The target was a DOMON-like domain-containing protein from Sphingomonadales: MAVLGINVTLVEDDNDRLLLRWRVDGGSALSLPAYSGSGRAEELWTTTCFEMFVQGDDRAYVEYNFSPSQRWAAYRFPTYRDGRSDEGLSDPPVIDHQQGDRFFVMTVKLPRPVDENLRIGLSAVIEEEGGVKSYWALAHPDGEPDFHDPACFIAALPAPVRS

The starting binder was an antibody Fv: VH: EVQLQQSGGELAKPGASVKMSCKSSGYTDTDGAMHWAKQAAGAGLEWIGYIYFFNGATAYNAAFKGKATLAADKSSSTAYMAAAALTSEDSAVYYCARNSEAPMAYWGQGTTLTVSS VL: DVLMTQAPLTLPVSLGDQASISCRSSQALLYHGYPSKLEWYLQKPGQSPALLIYKASNRYSGVPDRFSGSGSGTDFTLKISRVEAEDLGVYYCFQSELVPYTFGGGTKLEIK

This is the structural model for those sequences.
Amino acid sequence: MAVLGINVTLVEDDNDRLLLRWRVDGGSALSLPAYSGSGRAEELWTTTCFEMFVQGDDRAYVEYNFSPSQRWAAYRFPTYRDGRSDEGLSDPPVIDHQQGDRFFVMTVKLPRPVDENLRIGLSAVIEEEGGVKSYWALAHPDGEPDFHDPACFIAALPAPVRS
Amino acid sequence: EVQLQQSGGELAKPGASVKMSCKSSGYTDTDGAMHWAKQAAGAGLEWIGYIYFFNGATAYNAAFKGKATLAADKSSSTAYMAAAALTSEDSAVYYCARNSEAPMAYWGQGTTLTVSS
Amino acid sequence: DVLMTQAPLTLPVSLGDQASISCRSSQALLYHGYPSKLEWYLQKPGQSPALLIYKASNRYSGVPDRFSGSGSGTDFTLKISRVEAEDLGVYYCFQSELVPYTFGGGTKLEIK
């Protein structure tokens, strides 16, 4: 496995949007799904896919899947792993990426889902040449990986300051 | 022991509205949901929607949006389903069911709605 | 919406026979390798439906071990190893993976 590490920068852009920048060190051997038109798609986690979980003040949360192919998905869960429905977005996420000799970078810009303090989980499914898969997250619960566990939502963005 | 008790059968005229109830007892999961299903005479089951007790969040089968309205009273552990603008196609047995290992693990006895012609 | 198609619609059996009921979904009930959220219900004559199987293969409490569920993705099967009189009724599969949740059309298990 050539991947050495994964870093994410998460910022709020102009109080209305989230901006994520994923950096994969040692990412020259990543299996990148080909561009297939922008838009929603299913089962993006079957190959290289970057994920964000966003929870506001209540227990409901949204799972986002972002693909280097520029495909995405968003799912709303009213509570832990229950009641999953497709989440509509007012504007589709904008996904761009660049692969270099020693790194891979992907940026995602999308609407902020709510004007609340956000708790955020960040994870990735990484596929490399030869079909080798690995799973990365800011936090893992004890036992088997579970990116939906609220204990994994350890990143935070405060509610926007209103003028 | 978990028990779901539904309100009694209803006879309604076309164009009327009805509100039926489902009271759960022996159930301690305050995070849970009540699901509703329809079964017309001689027909299969149709999922109507759910409501969560903790926050009132709902989802509906598109076929029932505008027809059915779900509500819940957490303090009495009672969920309600209202149906409006009734027609003979709304005549059916309506079930409530409470989640556990599956969304519809505990079932009520059913409420029969008959809409006259 | 996820369409659930059951086969057969009617399944005549003799008591003691093995029975097999198929359920197919119009899209895969797959989510990160977790068990598919696919349930089986039995509605005996004159009764409310009752849960038999959840997450495709787990027997609900009190369900006899002659009932077994299997499958993943789009193809699911309920098997009854030896049919008893109390097993007669209509079997429904149900997906709870994606809202709106949907039932299959039902399979009536009846005596030949």
């Amino acid at each position: 496995m050539a991947v050495l590490g994964i870093n994410v920068t998460l910022v709020e852009d102009d109080n209305d949007r989230l901006l994520l920048r994923w950096r994969v060190d040692g990412g020259s051997a990543l299996s990148l799904p080909a561009y297939s038109g922008s838009g929603r798609a299913e089962e993006l986690w079957t190959t290289t896919c970057f994920e964000m979980f966003v929870q506001g003040d209540d227990r409901a949360y949204v799972e986002y899947n972002f693909s280097p192919s520029q495909r995405w998905a968003a799912y709303r869960f009213p509570t832990y792993r229950d009641g999953r429905s497709d989440e509509g977005l007012s504007d589709p996420p904008v996904i761009d990426h660049q692969q270099g000799d020693r790194f891979f970078v992907m940026t995602v810009k999308l609407p902020r889902p709510v004007d609340e303090n956000l708790r955020i989980g960040l994870s990735a499914v990484i596929e490399e040449e030869g079909g080798v898969k690995s799973y990365w997250a800011l936090a893992h619960p004890d036992g088997e990986p579970d990116f939906h566990d609220p204990a994994c939502f350890i990143a935070a963005l405060p509610a926007p300051v209103r003028s | 022991e978990v028990q779901l008790q539904q309100s009694g059968g209803e006879l309604a005229k076309p164009g009327a509205s009805v509100k039926m109830s489902c009271k759960s007892s022996g159930y301690t999961d305050t995070d849970g949901a009540m699901h509703w299903a329809k079964q017309a005479a001689g027909a299969g089951l149709e999922w109507i929607g759910y409501i969560y007790f903790f926050n009132g969040a709902t989802a509906y089968n598109a076929a029932f949006k505008g027809k059915a309205t779900l509500a819940a009273d957490k303090s009495s552990s009672t969920a309600y389903m209202a149906a409006a603008a009734l027609t003979s196609e709304d005549s059916a047995v309506y079930y409530c069911a409470r989640n556990s290992e599956a969304p519809m693990a505990y079932w009520g006895q059913g409420t029969t709605l008959t809409v006259s012609s | 919406d996820v369409l659930m198609t059951q086969a057969p619609l009617t399944l005549p059996v003799s008591l003691g026979d093995q029975a097999s009921i198929s359920c197919r979904s119009s899209q895969a009930l797959l989510y990160h390798g977790y068990p598919s959220k696919l349930e089986w219900y039995l509605q005996k004559p004159g009764q409310s439906p009752a849960l038999l199987i959840y997450k495709a293969s787990n027997r609900y409490s009190g369900v006899p071990d002659r009932f077994s569920g299997s499958g993943s993705g789009t193809d699911f099967t309920l098997k009854i190893s030896r049919v008893e009189a109390e097993d007669l009724g209509v079997y429904y599969c149900f997906q709870s993976e994606l809202v709106p949740y949907t039932f299959g059309g039902g399979t009536k298990l009846e005596i030949k």

The site centred on the target loop from Pro78 to Asp86, with Trp45 and Arg59 nearby. Heavy-chain CDR-H2 lay against Pro78, Thr79, Asp82 and Gly83, while light-chain CDR-L1 reached Trp45 and Arg81, and CDR-L3 met Arg84. Binder residues carry the prefix H: or L:, target residues carry none, and numbering is sequential along each chain. All structures were predicted and all binding outcomes inferred from them, with nothing measured.

The predicted affinity conferred by H:Y50A + H:Y52Q + L:H32Y trailed far behind that of the starting sequence. H:Tyr50 had hydrogen-bonded to the Gly83 backbone, H:Tyr52 to Asp82 and L:His32 to Glu63. The mutant could not be placed reliably, perhaps because removing both tyrosines left the central loop poorly supported.

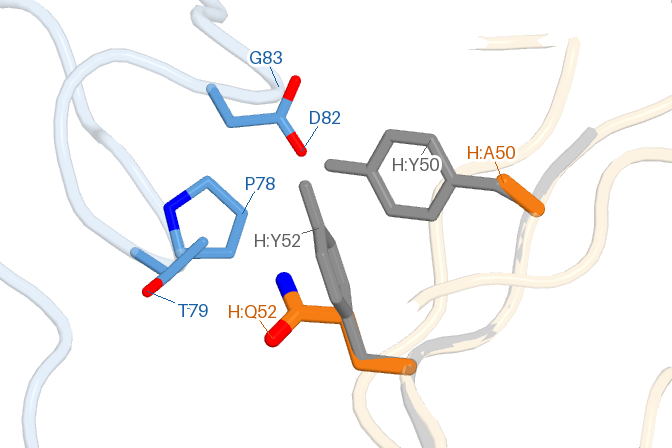
H:Y52Q + H:Y50A are overlaid on the parent pose near Pro78, Asp82 and Gly83, with old side chains gray, new ones orange and target residues blue. Each close-up shows one of several predicted models, with close polar atoms joined by dashes; some don't hold up in repeat predictions, and the text doesn't count them.

The H:F54Q + L:L98E + L:V99Y replacements sharply reduced modelled affinity. H:Phe54 had rested against Arg59 and Thr79, and both light-chain residues against Arg84 and Ser85. No dependable pose emerged, but tyrosine may have been too bulky where the L:Val99 backbone paired with that of Arg84.

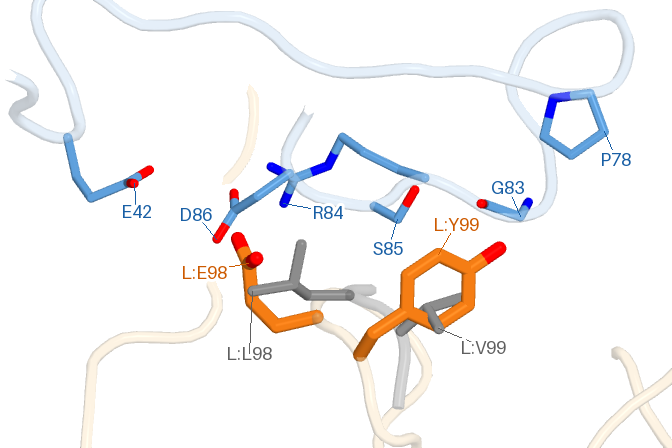
L:V99Y + L:L98E are overlaid on the parent pose beside Gly83, Arg84, Ser85 and Asp86.

With L:A28K + L:E97Y in place, the binder was predicted to bind far worse. L:Ala28 had only grazed Glu43, whereas L:Glu97 had formed a salt bridge with Arg84. Both replacements made the binder more positive, but without a trustworthy pose the cause remained unclear.

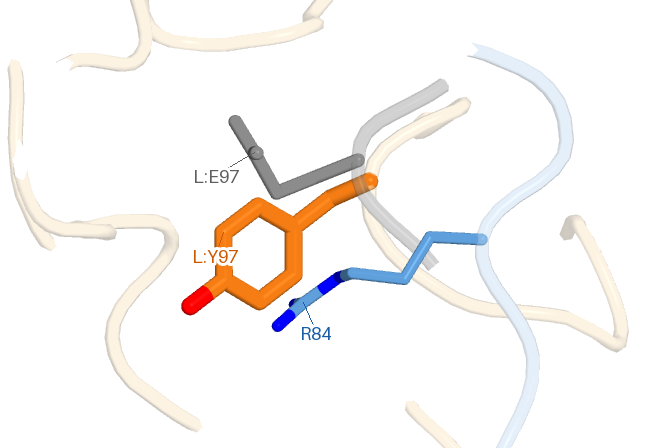
L:E97Y is shown beside Arg84.

The L:Y34R + L:V99I + L:Y101W mutant showed much poorer computed binding. L:Tyr34 had hydrogen-bonded to Arg81, and L:Tyr101 to the Gly83 backbone. The new complex was uncertain; arginine may have repelled Arg81, or the larger CDR-L3 side chains may have crowded the loop.

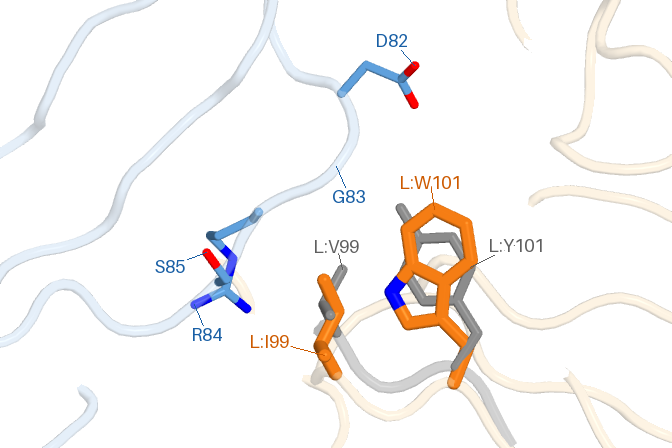
L:V99I + L:Y101W are laid onto the parent pose along Asp82 to Ser85.

Once H:Y50W + L:L30Y + L:Y31P were made, the predicted interaction was severely undermined. The mutant gave up the H:Tyr50 hydroxyl at Gly83 and the L:Tyr31 side chain, which had touched Trp45 and hydrogen-bonded to Glu63 and His148. No reliable pose showed which change mattered, and the starting design remained the parent sequence.

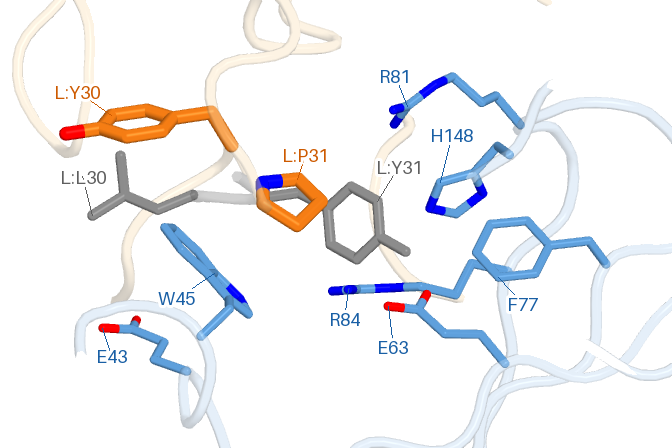
L:Y31P + L:L30Y are shown with Glu43, Trp45, Glu63 and His148.

The predicted affinity conferred by H:D31F + L:E97Y + L:L98Q exceeded that of the parent sequence, and all three were carried forward. H:Phe31 and L:Tyr97 lay against Arg59 and Arg84, respectively, where the acidic residues had formed salt bridges. L:Gln98 replaced leucine's packing with hydrogen bonds to Arg84 and Asp86. Aromatic rings suit arginine's flat guanidinium group, and an amide can both donate and accept hydrogen bonds, so either could have contributed. Evidently, L:E97Y was tolerated in this combination.

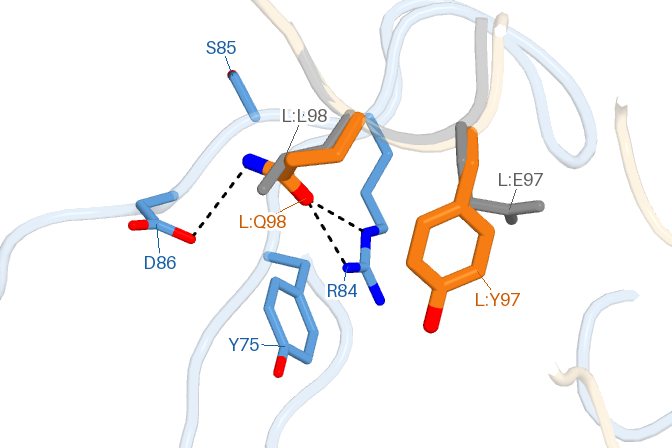
L:L98Q + L:E97Y are shown with Tyr75, Arg84, Ser85 and Asp86.

The H:F54Y + L:Y97D replacements reduced expected affinity and were dropped. The pose shifted: H:Tyr54 met Pro78 instead of Asp58 and Arg59, and L:Asp97 formed a salt bridge with Arg81 in place of tyrosine's contact with Arg84. H:Tyr50 also lost its hydrogen bond to Gly83. New charge pairs, including H:Asp29 with Arg59, apparently did not compensate.

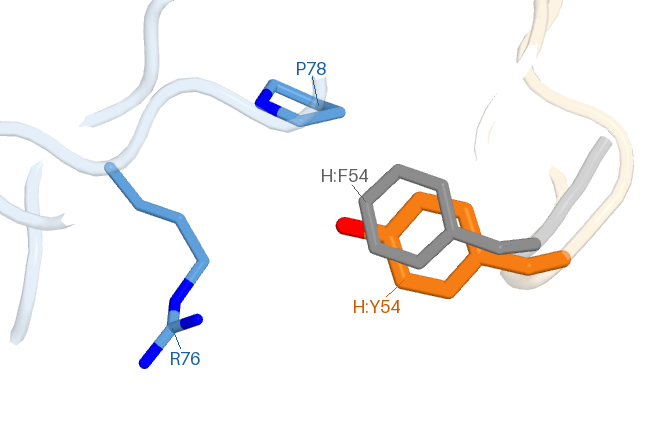
H:F54Y is shown near Arg76 and Pro78, with the parent laid onto the new pose.

With L:L30D + L:Y31P in place, the binder was expected to bind much less well. In the parent, L:Leu30 had brushed Trp45 and L:Tyr31 had leaned on Arg81. A carboxylate beside the indole ring may have been unfavorable, although no credible pose was available to check this.

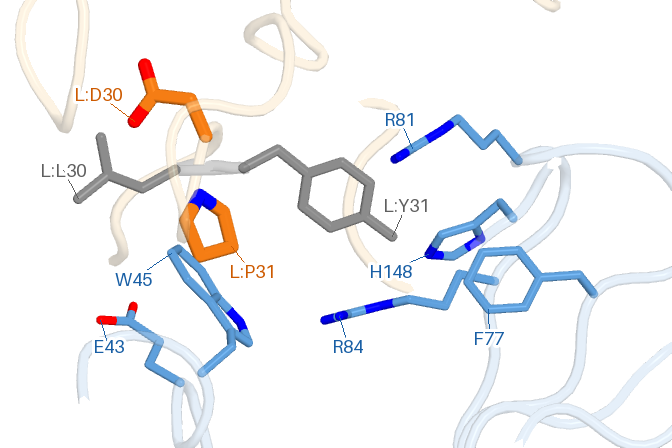
L:Y31P + L:L30D are overlaid on the parent pose near Glu43, Trp45 and Arg81.

The L:H32N + L:G33H + L:K37R mutant showed far poorer predicted binding. L:His32 had nestled against Trp45 and Tyr135, while L:Lys37 had engaged the Arg81 backbone and the Asp82 carboxylate. L:Gly33 had no stable partner. The pose was unresolved, but losing the histidine ring or enlarging the lysine could each have spoiled the fit.

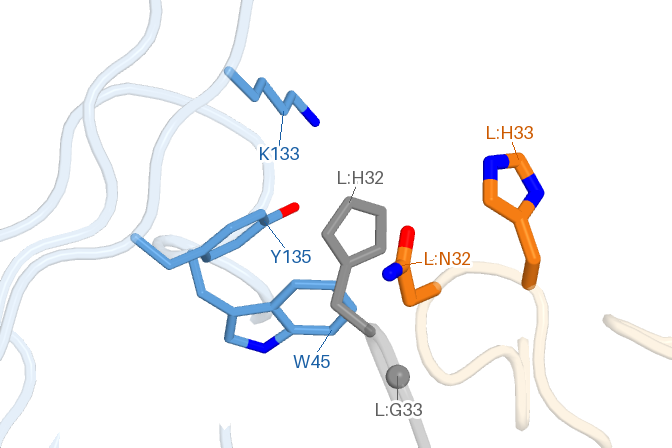
L:H32N + L:G33H are overlaid on the parent pose beside Trp45, Lys133 and Tyr135.

Once L:Y31P + L:H32N were introduced, the modelled interaction was greatly weakened. Adjacent aromatic side chains that had covered Arg81, Trp45 and Tyr135 disappeared together, which may explain why the mutant found no convincing placement.

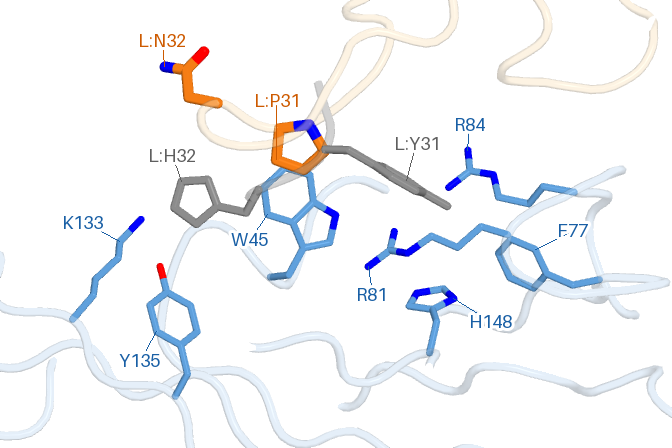
L:Y31P + L:H32N are laid onto the parent pose near Trp45, Arg81 and Tyr135.

The computed affinity conferred by L:A28K + L:H32N fell far short of that of the parent sequence, which again stayed unchanged. The pose was unreliable. Since L:Ala28 had scarcely reached Glu43, suspicion fell on the loss of histidine's contacts with Trp45 and Tyr135, though L:A28K had also appeared in an earlier poor mutant.

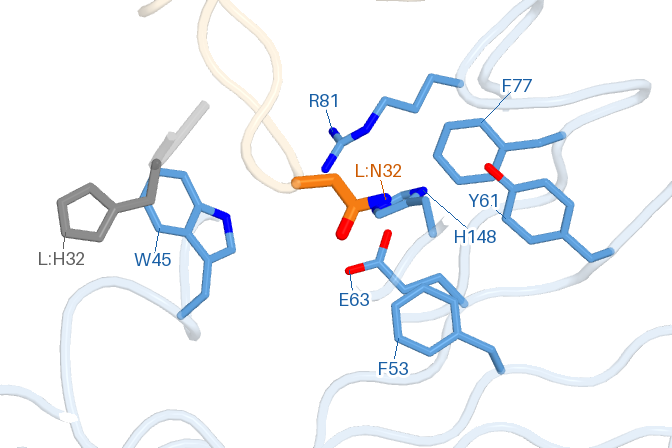
L:H32N is overlaid on the parent pose among Trp45, Glu63, Arg81 and His148.

The H:G32Y + L:G33H replacements enhanced predicted affinity and entered the parent sequence. Neither glycine had made a consistent contact, whereas H:Tyr32 reached Thr79 and Asp82, and L:His33 reached Glu144. L:Tyr34 also gained a hydrogen bond to Asp146, although H:Phe31 left Arg59. The added rings probably helped by extending the interface, but their contributions could not be separated.

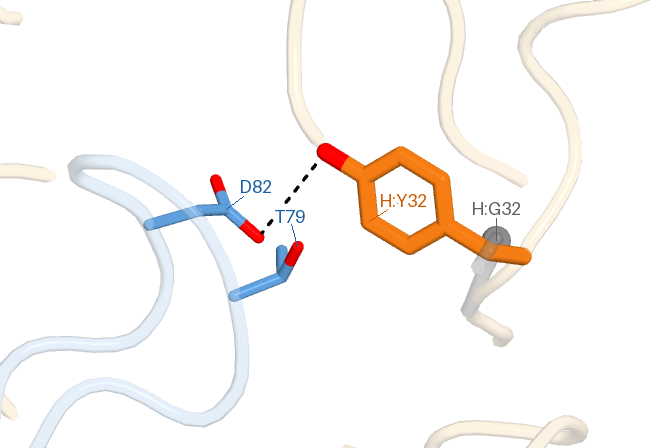
H:G32Y is shown with Thr79 and Asp82.

With L:Y34G + L:K37Y + L:Y97P in place, the binder was modelled as binding far worse, and the parent sequence was kept. L:Tyr34 had contacted Arg81 and Asp146, L:Lys37 the Arg81 backbone, and L:Tyr97 Arg84. Disturbing the partners of both arginines at once plausibly accounted for the lack of a settled pose.

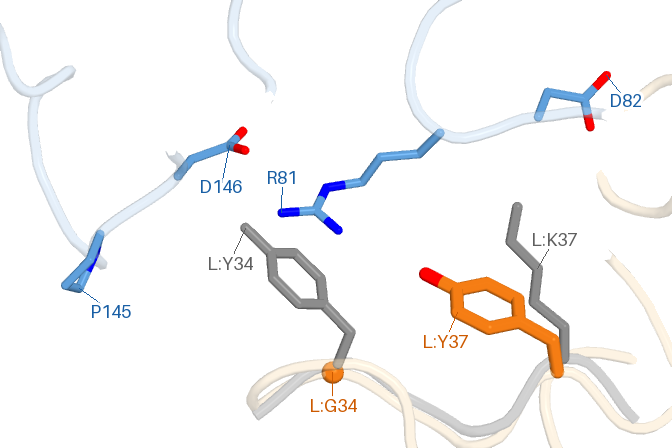
L:Y34G + L:K37Y are overlaid on the parent pose near Arg81, Asp82, Pro145 and Asp146.

The H:F54G + L:Y31P mutant showed better predicted binding and became the parent sequence. H:Gly54 gave up contacts with Arg59 and Thr79, but H:Phe31 took over both, and H:Asn55 hydrogen-bonded to the Pro78 backbone. L:Pro31 only skimmed Trp45 and Arg81, without tyrosine's hydrogen bonds to Glu63 and His148. H:Tyr32 lost its contacts, and L:His33 left Glu144. The contacts did not readily explain the gain, though the loops may have settled differently. L:Y31P had featured in three much poorer mutants, so its effect may have depended on the surrounding sequence.

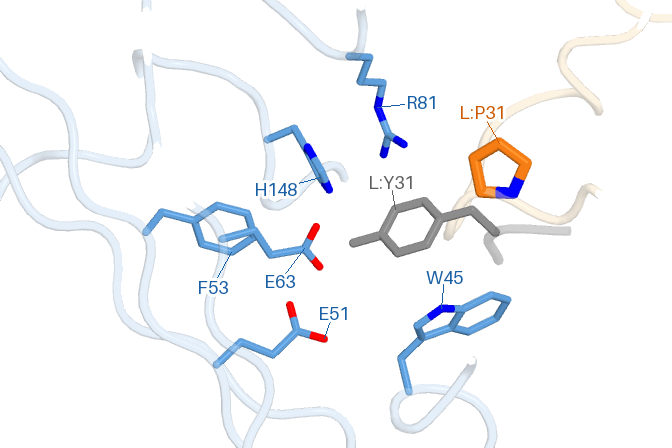
L:Y31P is shown with Trp45, Glu63, Arg81 and His148.

Once L:L30H + L:Y60F + L:Y97E were made, the predicted interaction was weakened, and none was retained. L:His30 kept leucine's contact with Trp45 and added a hydrogen bond to Glu43, while position L:60 had no steady contact before or after. L:Glu97 hardly reached Arg84, which tyrosine had both covered and hydrogen-bonded, making this the likeliest cost.

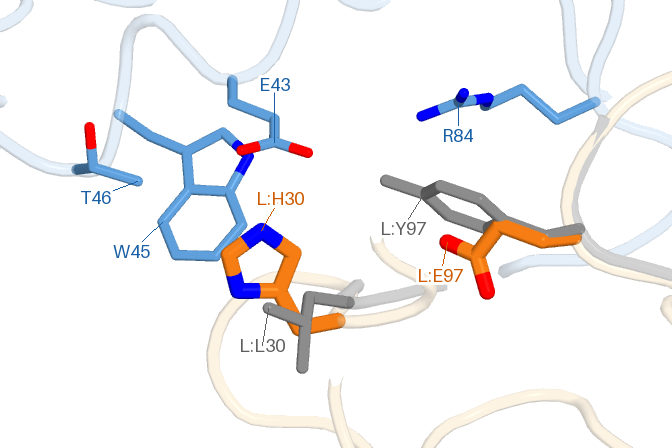
L:L30H + L:Y97E are shown with Glu43, Trp45, Thr46 and Arg84.

The best design, predicted to bind far better than the start and with a confidently modelled interface, carried H:D31F + H:G32Y + H:F54G + L:Y31P + L:G33H + L:E97Y + L:L98Q: VH: EVQLQQSGGELAKPGASVKMSCKSSGYTDTFYAMHWAKQAAGAGLEWIGYIYFGNGATAYNAAFKGKATLAADKSSSTAYMAAAALTSEDSAVYYCARNSEAPMAYWGQGTTLTVSS VL: DVLMTQAPLTLPVSLGDQASISCRSSQALLPHHYPSKLEWYLQKPGQSPALLIYKASNRYSGVPDRFSGSGSGTDFTLKISRVEAEDLGVYYCFQSYQVPYTFGGGTKLEIK

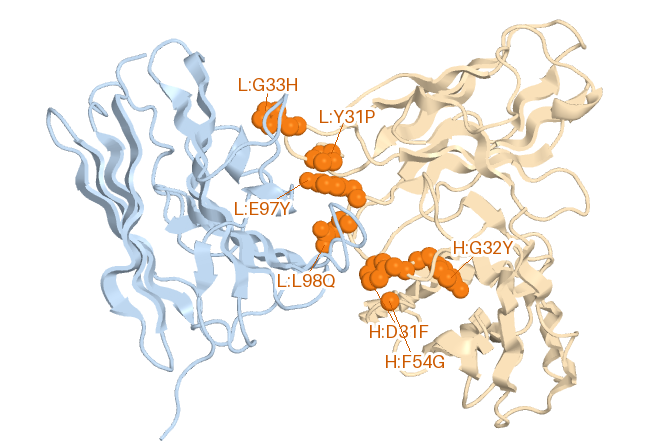
The whole final complex is shown with the target pale blue, the binder pale orange and side chains that differ from the start as orange spheres.

No replacement was tested alone, so preferences at single positions remained inferences. The predictions favored a hydrogen-bonded grip on the central loop: tyrosines at H:50 and L:101 for the Gly83 backbone, tyrosine at H:52 for Asp82, and lysine at L:37 for Asp82 and the Arg81 backbone. Around Arg84, they favored tyrosine at L:97, glutamine at L:98 bridging to Asp86, and a compact valine at L:99. Rings suited the flanks, with H:Phe31 on Arg59, L:Tyr34 on Arg81, L:His32 among Trp45, Tyr135 and Phe147, and L:His33 on Tyr135 and Pro145. The rings at H:54 and L:31 were dispensable when replaced together in the improved sequence. The predictions disfavored combinations that replaced L:His32, H:Tyr50, L:Tyr34 or L:Lys37, enlarged L:Val99, or returned an acid to L:97, even when that acid formed a salt bridge.